Client: The target is maleate isomerase from Alphaproteobacteria, possibly just one domain of it: MKNFKQKILKPIIEKTKNPRIGVITLSTDLTIEQDFRKICNDLPLDIFFNRIPFINPLNHENYLKMSEHLPQVSAQILPDQKIDVIAYGCTSGTIAIGEEQIKKQIHKSKPNALVTTPITAALKGFKKLNFKKIAVLTPYPREVNLTVFNYLKQNNIEIDSFNSFNLNYDYEIAQVSLDSMMNQISKINLSNIDGLFVSCTALKIVDIIGNIEKEFKTNVVSSNQAIIWDCLKLLKIKNEVLGYGNLFRS

The starting minibinder is: SLNLAEVIEFAKEQFLAPSEGHKMPALRAEVRELFKKYDKDGSGRLSLKETLALLDEYEARNN

In silico complex, binder last:
Amino acid sequence: MKNFKQKILKPIIEKTKNPRIGVITLSTDLTIEQDFRKICNDLPLDIFFNRIPFINPLNHENYLKMSEHLPQVSAQILPDQKIDVIAYGCTSGTIAIGEEQIKKQIHKSKPNALVTTPITAALKGFKKLNFKKIAVLTPYPREVNLTVFNYLKQNNIEIDSFNSFNLNYDYEIAQVSLDSMMNQISKINLSNIDGLFVSCTALKIVDIIGNIEKEFKTNVVSSNQAIIWDCLKLLKIKNEVLGYGNLFRS
Amino acid sequence: SLNLAEVIEFAKEQFLAPSEGHKMPALRAEVRELFKKYDKDGSGRLSLKETLALLDEYEARNN
């Protein structure tokens, strides 16, 4: 006859072995979380998301307002626990606030986390792929486009053409179909330049980067591709990532 | 901030189709004129806000 007297059970407690990525995602985003899941599928890492307050329409002032929320949003990603990399998922937000200010705010709660952003990672990707003269594609209105243009010029990037969808809302940007992306990119002159930079974490592109590179014989760096790539680099993850562009190869 | 060459380059990207290269001399001249107007301190550079104002005025004159 069984005697069930034990009410306090004693499990084996094991330390987590995987490195941890914390991703700060715009409250309006529809895209970056799905791109992280697709690209990082079956990789030996754990990903934790939190959303930062952000409002549309897209403008410089609205991007700046995120800075005051960074300490709290960062702290809420596994409170009092170590995170190896924090990814701030906003290209134009980084340009508006500044990389050093973003690191400073995140480090208030996660002082040992490495910090990356889409534009930080994109510049590293530009160096890796030897992007000196590029075409640029953004979904932004003129004001935000000017901030991107200025940022690239200040980082000594030559811009052969600057192309934009001129959209004001993240939900519109996320609804640009991949077929439409392919069609619009075909209208950009990609000959005799080093590659294409596609800005914005809301814009869907990662599933077709390989097709663009093959069809137009160019290299692509996108915001979501780059920040995910830089997370893997910072974690020293050696696993192959196939199908998301030449940035992951080498 | 942006210098004159950068403002001209961005204005070209905003207002000229790729086939309209023949309009560059006129664009350059008008942007240069407006740049002097908005460069109140003579620094040779415009803020983002001043550049946007320049672009708005350029667009208004050419529409």

Consultant: Every structure and effect here is a computed prediction, with no experimental test behind it.

Client: What does E6S/E9D/R45H do?

Consultant: Predicted binding is reduced. The binder's Asp9 keeps the salt bridge to target Lys153 and the contact with Phe149 that Glu9 makes. However, positions 6 and 45 lose their faint contacts with target Gln154, and binder Leu2 leaves Phe149. Binder Leu48 gains target His60, but no single mutation can be blamed for the net loss. The starting design remains the current lead.

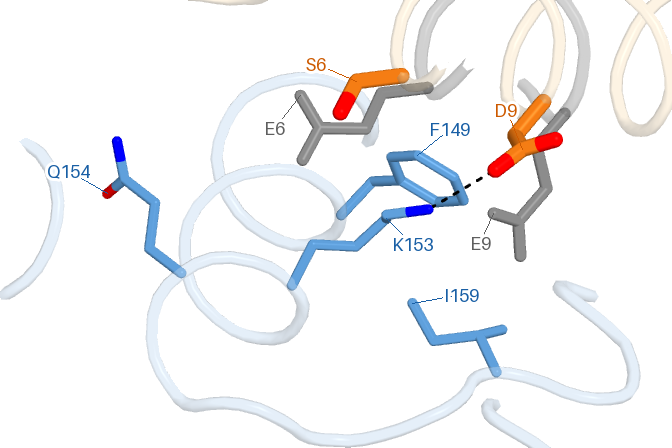
E9D and E6S near target Phe149, Lys153 and Gln154, with old side chains gray, new ones orange and target residues blue. Only one of the repeated predictions is pictured each time, with dashes for its possible hydrogen bonds; the text goes by what most predictions agree on, which may be fewer bonds.

Client: And E6Y by itself?

Consultant: It is predicted to be very harmful. Glu6, in the binder's first helix, only grazes target Phe149, Lys153 and Gln154, yet with tyrosine there the binder cannot be placed with confidence. A bulky ring may fit poorly at this edge, though there are no reliable contacts to confirm that.

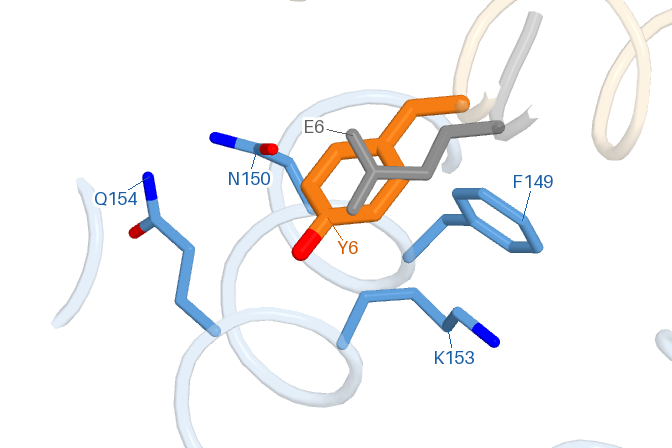
E6Y beside target Phe149, Asn150, Lys153 and Gln154.

Client: How does F15H fare?

Consultant: It underperforms in silico. Phe15, also in the first helix, rests against target Arg142, while histidine makes no lasting contact with the target. A phenyl ring can lie favorably against arginine, and the smaller, more polar ring probably does this less well.

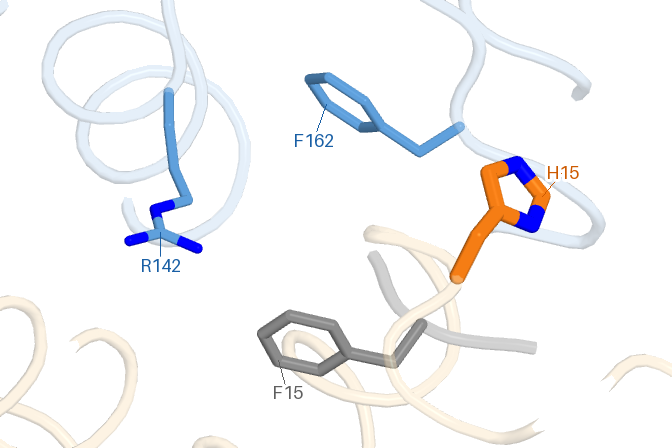
F15H with target Arg142 and Phe162.

Client: What about F15W/E59D?

Consultant: Predicted affinity decreases. In the binder's third helix, Asp59 preserves Glu59's salt bridge to target Arg142, but Trp15 only brushes that arginine, and binder Gln14 loses its hydrogen bond to it. Target Leu146 also trades binder Leu2 for Leu55. The larger ring may disturb the arrangement around the arginine, although the shorter acid could contribute.

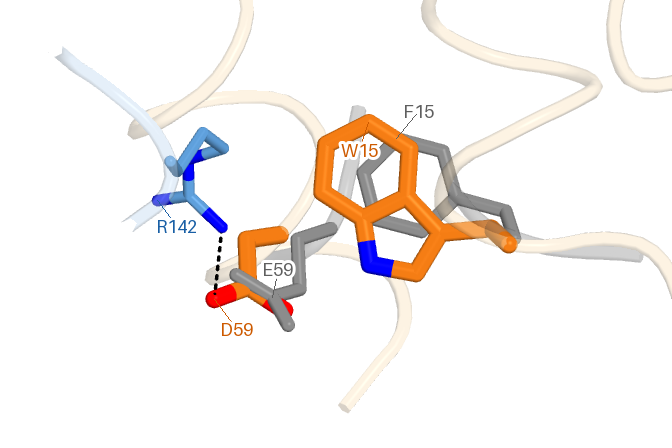
F15W and E59D around target Arg142.

Client: What happens with R45K/L48M/L52I?

Consultant: Predicted binding is sharply reduced. In the current lead, the third helix sets Leu48 against target Leu146, and Leu52 against Arg142, Glu143 and Leu146, while the binder's loop residue Arg45 skims target Gln154. The mutant yields no trustworthy bound structure, so I cannot say which of these conservative-looking changes matters.

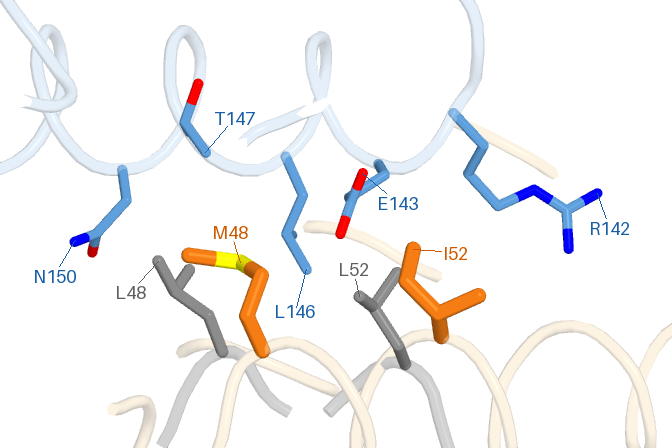
L48M and L52I near target Arg142, Glu143, Leu146 and Thr147.

Client: How about L48I alone?

Consultant: Predicted binding is improved, and this mutant becomes the current lead. Where Leu48 meets only target Leu146, Ile48 also reaches Thr147 and Asn150. The two residues are equally large and similarly hydrophobic, so shape is the likely reason: branching next to the backbone seems to suit this face of the target helix.

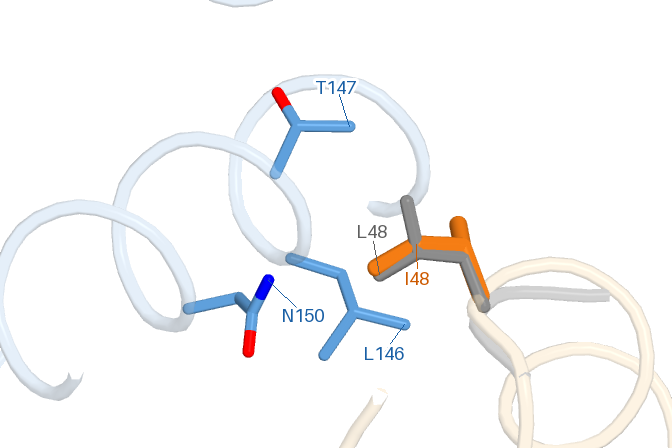
L48I against target Leu146, Thr147 and Asn150.

Client: What does Q14E do on that background?

Consultant: Predicted binding is essentially unchanged, so the mutation is not kept. Binder Gln14's hydrogen bond to target Arg142 becomes a salt bridge with closer packing, and binder Ser1 gains a backbone hydrogen bond to target Gln154, but binder Phe10 loses touch with Arg142. Since the binder's Asp56 and Glu59 already pair with that arginine, another charge may add little.

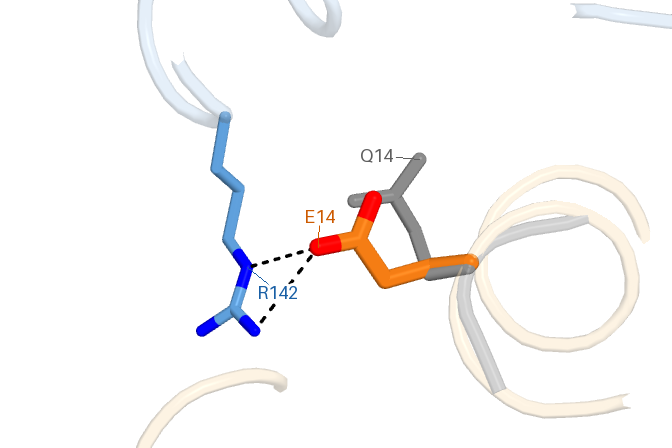
Q14E next to target Arg142.

Client: And E6D/E13F?

Consultant: This pair outperforms the current lead in silico and replaces it. Glu13, in the first helix, contacts target Ser161 and Phe162 and hydrogen-bonds to the latter's backbone. Phe13 gives up that bond but spreads across Phe149, Ile159, Asp160, Ser161 and Phe162. Binder Asp6 has a looser contact with target Lys153 than Glu6 does, and binder Leu2 and Phe10 slip from target Leu146 and Arg142, respectively. Covering a partly hydrophobic patch with a ring plausibly explains the gain, though the two mutations are not separated.

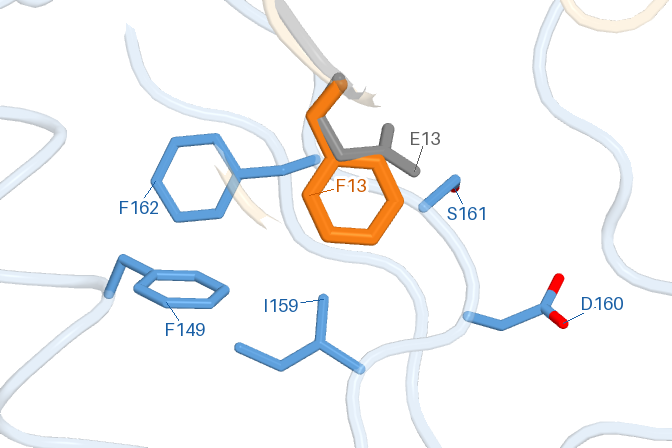
E13F among target Phe149, Ile159, Asp160, Ser161 and Phe162.

Client: What is the effect of S1T/D6E/F13Y?

Consultant: It is predicted to be harmless but no better, and the current lead stays. Binder positions 1 and 6 remain only loosely in touch with the target. Tyr13 retains most of the ring's contacts, exchanging target Asp160 for a hydrogen bond to the backbone of Ile159, and binder Leu2 regains target Leu146.

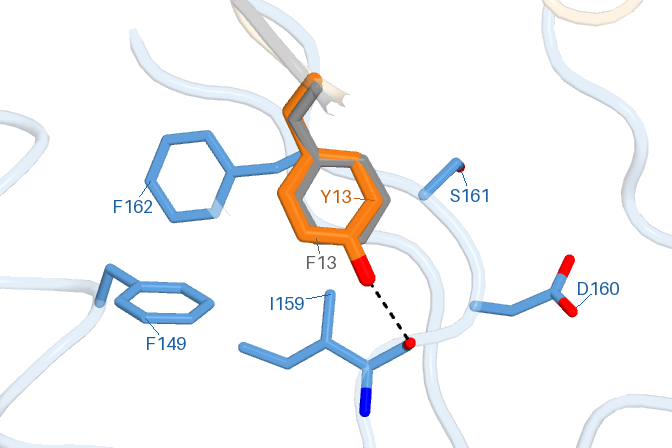
F13Y with target Phe149, Ile159, Asp160 and Phe162.

Client: How does L2I/F10M/F15M do?

Consultant: Predicted affinity decreases steeply. In the binder's opening loop, Leu2 lies against target Phe149 and Asn150, whereas Ile2 only skims Leu146 and Asn150. Met15 hardly reaches target Arg142. Met10 keeps Phe10's contacts with target Asn145, Leu146 and Phe149 and even adds Phe162, so touching more residues is no guarantee. Replacing two rigid rings with flexible chains may be costly, but the blame cannot be apportioned.

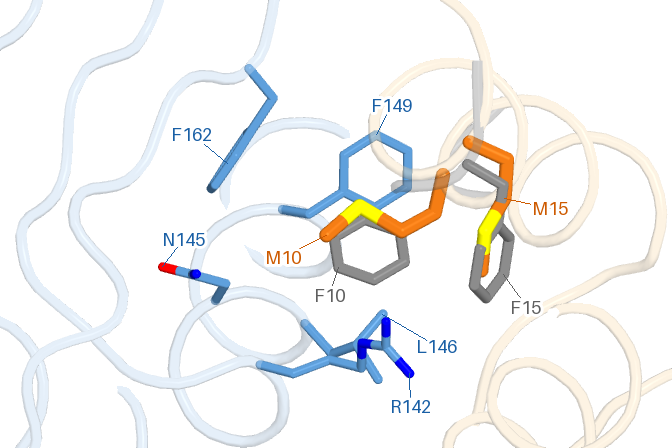
F10M and F15M near target Arg142, Asn145, Leu146, Phe149 and Phe162.

Client: What about L2I/Q14E/E20D?

Consultant: The combination is predicted to be helpful, and all three mutations enter the current lead. This time binder Ile2 sits firmly against target Leu146 and Asn150, taking the place of Leu2's contact with Phe149. Binder Asp6 now settles against Phe149 and forms a salt bridge with Lys153, while Glu14 forms one with target Arg142. Binder position 20, in a loop, has no persistent target contact either way. Q14E alone is neutral on an earlier background, so the benefit may come from the first helix seating better as a whole.

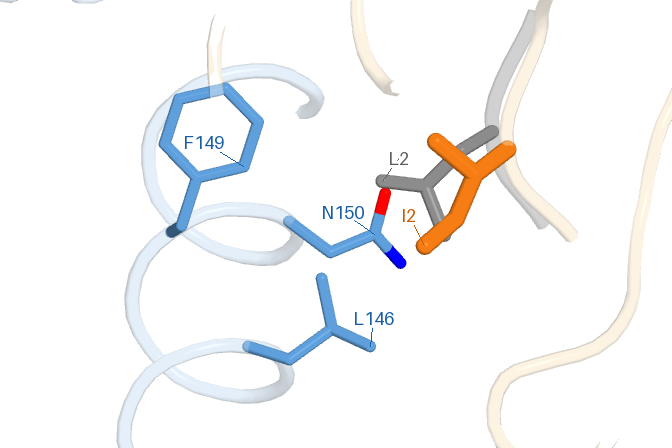
L2I beside target Leu146, Phe149 and Asn150.

Client: And I48V/L52G?

Consultant: Predicted binding is reduced. Binder Val48 still meets target Leu146 and Thr147, but Gly52 loses the leucine's contacts with Arg142 and Glu143 and scarcely reaches Leu146. That target leucine also loses binder Ile2 while gaining Leu55. Glycine leaves a gap and tends to destabilize helices, making it the likelier culprit, though valine is not tried alone.

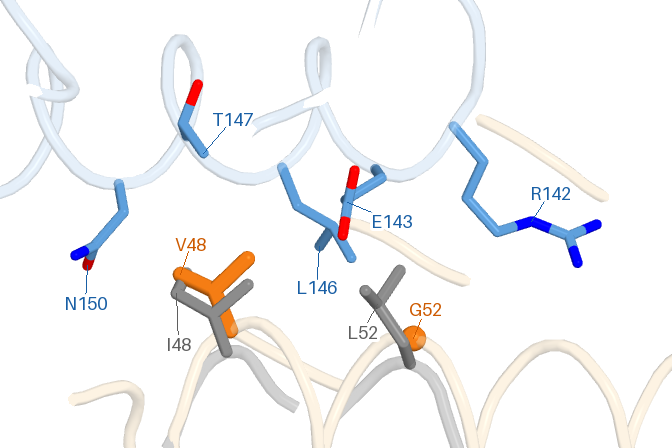
I48V and L52G facing target Arg142, Glu143, Leu146 and Thr147.

Client: What does D6E/F13L/L52N do?

Consultant: It underperforms badly in silico. Binder Glu6 lacks Asp6's salt bridge to target Lys153, and Leu13 keeps target Phe149, Ile159 and Phe162 but misses Asp160 and Ser161. Binder Asn52 hydrogen-bonds to target Arg142 and still touches Glu143, yet leaves Leu146. New contacts appear elsewhere, but they apparently cannot offset losses at three separate spots.

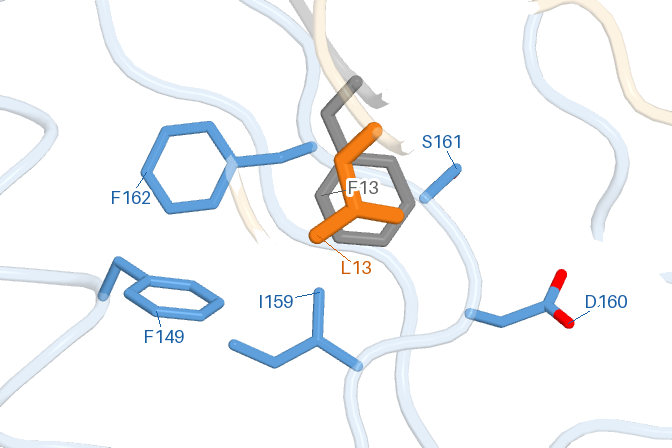
F13L with target Phe149, Ile159, Asp160, Ser161 and Phe162.

Client: How does L52V compare?

Consultant: Predicted affinity is about the same, and Leu52 stays. Of the leucine's three target partners, valine keeps Glu143 and gives up Arg142 and Leu146. Those two contacts therefore seem dispensable by themselves, so their loss is probably not the whole explanation for the glycine and asparagine mutants. A modest hydrophobic side chain may be enough here.

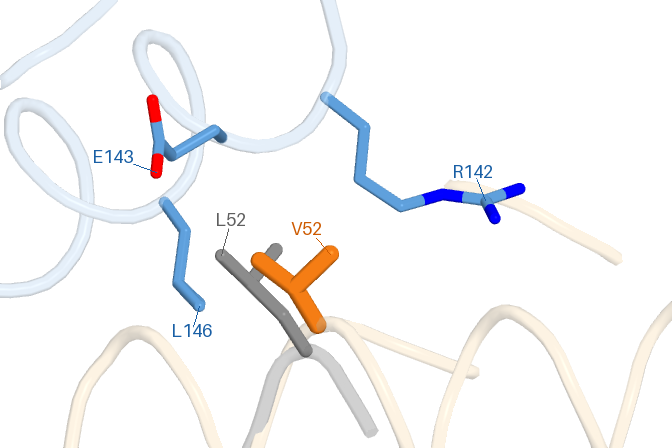
L52V near target Arg142, Glu143 and Leu146.

Client: And F13Y on its own?

Consultant: Predicted binding is effectively unchanged, so the current lead keeps Phe13. Tyrosine again covers target Phe149, Ile159, Ser161 and Phe162, dropping Asp160 and hydrogen-bonding to the Ile159 backbone. That bond may only repay the cost of taking the hydroxyl out of water, suggesting that the shared ring is what counts.

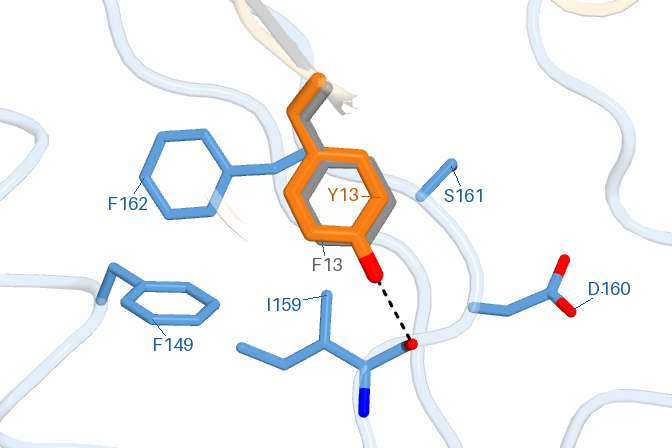
F13Y among target Phe149, Ile159, Asp160, Ser161 and Phe162.

Client: What happens with S1Q/F13L/I48L?

Consultant: This mutant is predicted to be harmful. Binder Gln1 loses serine's light contact with target Asn150 and Gln154, and Leu13 misses target Asp160. Although unmutated, binder Asp6 lets go of target Phe149 and Lys153, salt bridge included. Binder Leu48 adds target His60 and Glu143 to Leu146 and Thr147, without rescuing the result. Both Leu13 mutants fare worse, which fits a preference for a ring, though each carries other changes.

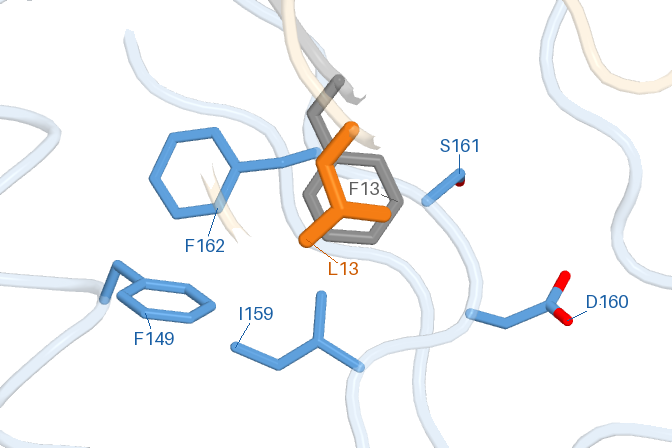
F13L beside target Phe149, Ile159, Asp160 and Phe162.

Client: What about D6E/D20E/I48L?

Consultant: Predicted affinity decreases. The longer Glu6 again fails to make the salt bridge to target Lys153, and only grazes Phe149. Binder position 20 still has no stable target contact, while Leu48 keeps target Leu146 and Thr147 and adds His60. The lost bridge may matter, and so may undoing L48I, which helps when tried alone.

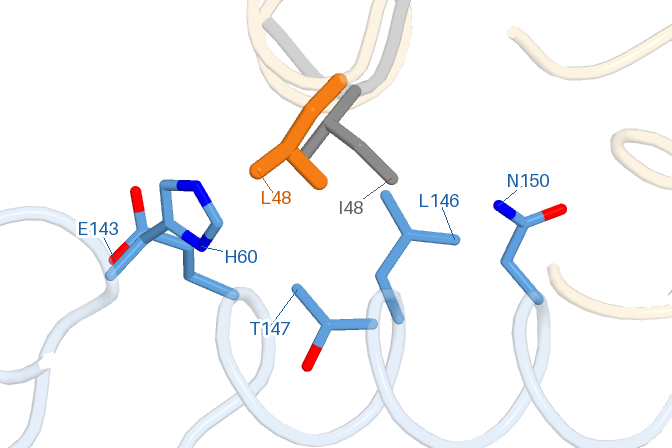
I48L with target His60, Glu143, Leu146 and Thr147.

Client: Which design is best overall?

Consultant: The current lead, carrying L2I/E6D/E13F/Q14E/E20D/L48I. Its modelled interface is confident, and its predicted binding is greatly improved over the start. Its sequence is: SINLADVIEFAKFEFLAPSDGHKMPALRAEVRELFKKYDKDGSGRLSIKETLALLDEYEARNN

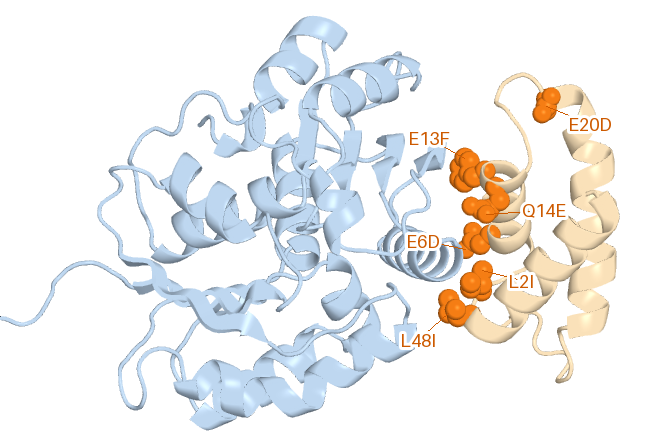
The whole final complex, with the target pale blue, the binder pale orange and side chains that differ from the start as orange spheres.

Client: What does this target want from a binder?

Consultant: The predictions favor hydrophobic cover over the target's Leu146 and Phe149, flanked by acids for its Arg142 and Lys153.

On the binder, that cover comes from Ile2, Phe10, Ile48, Thr51 and Leu52. Position 48 prefers isoleucine to leucine, and position 52 accepts leucine or valine. Position 13 appears to want an aromatic ring, phenylalanine or tyrosine, spanning target Phe149 and the stretch from Ile159 to Phe162.

The binder's Asp6 and Glu9 pair with target Lys153, with the short acid at 6 looking preferable once Ile2 is present. Binder Glu14, Asp56 and Glu59 pair with target Arg142, and Leu55 rests against it, though the charge at 14 brings no gain alone. Phe15 is worth keeping even though it is not a main contact in the final model, since every mutant replacing it does worse.

The predictions argue against tyrosine at binder position 6 and histidine at 15. Less certainly, because they come only in combinations, they also disfavor methionine at 10 and 15, tryptophan at 15, leucine at 13, glycine or asparagine at 52, and making R45K/L48M/L52I together.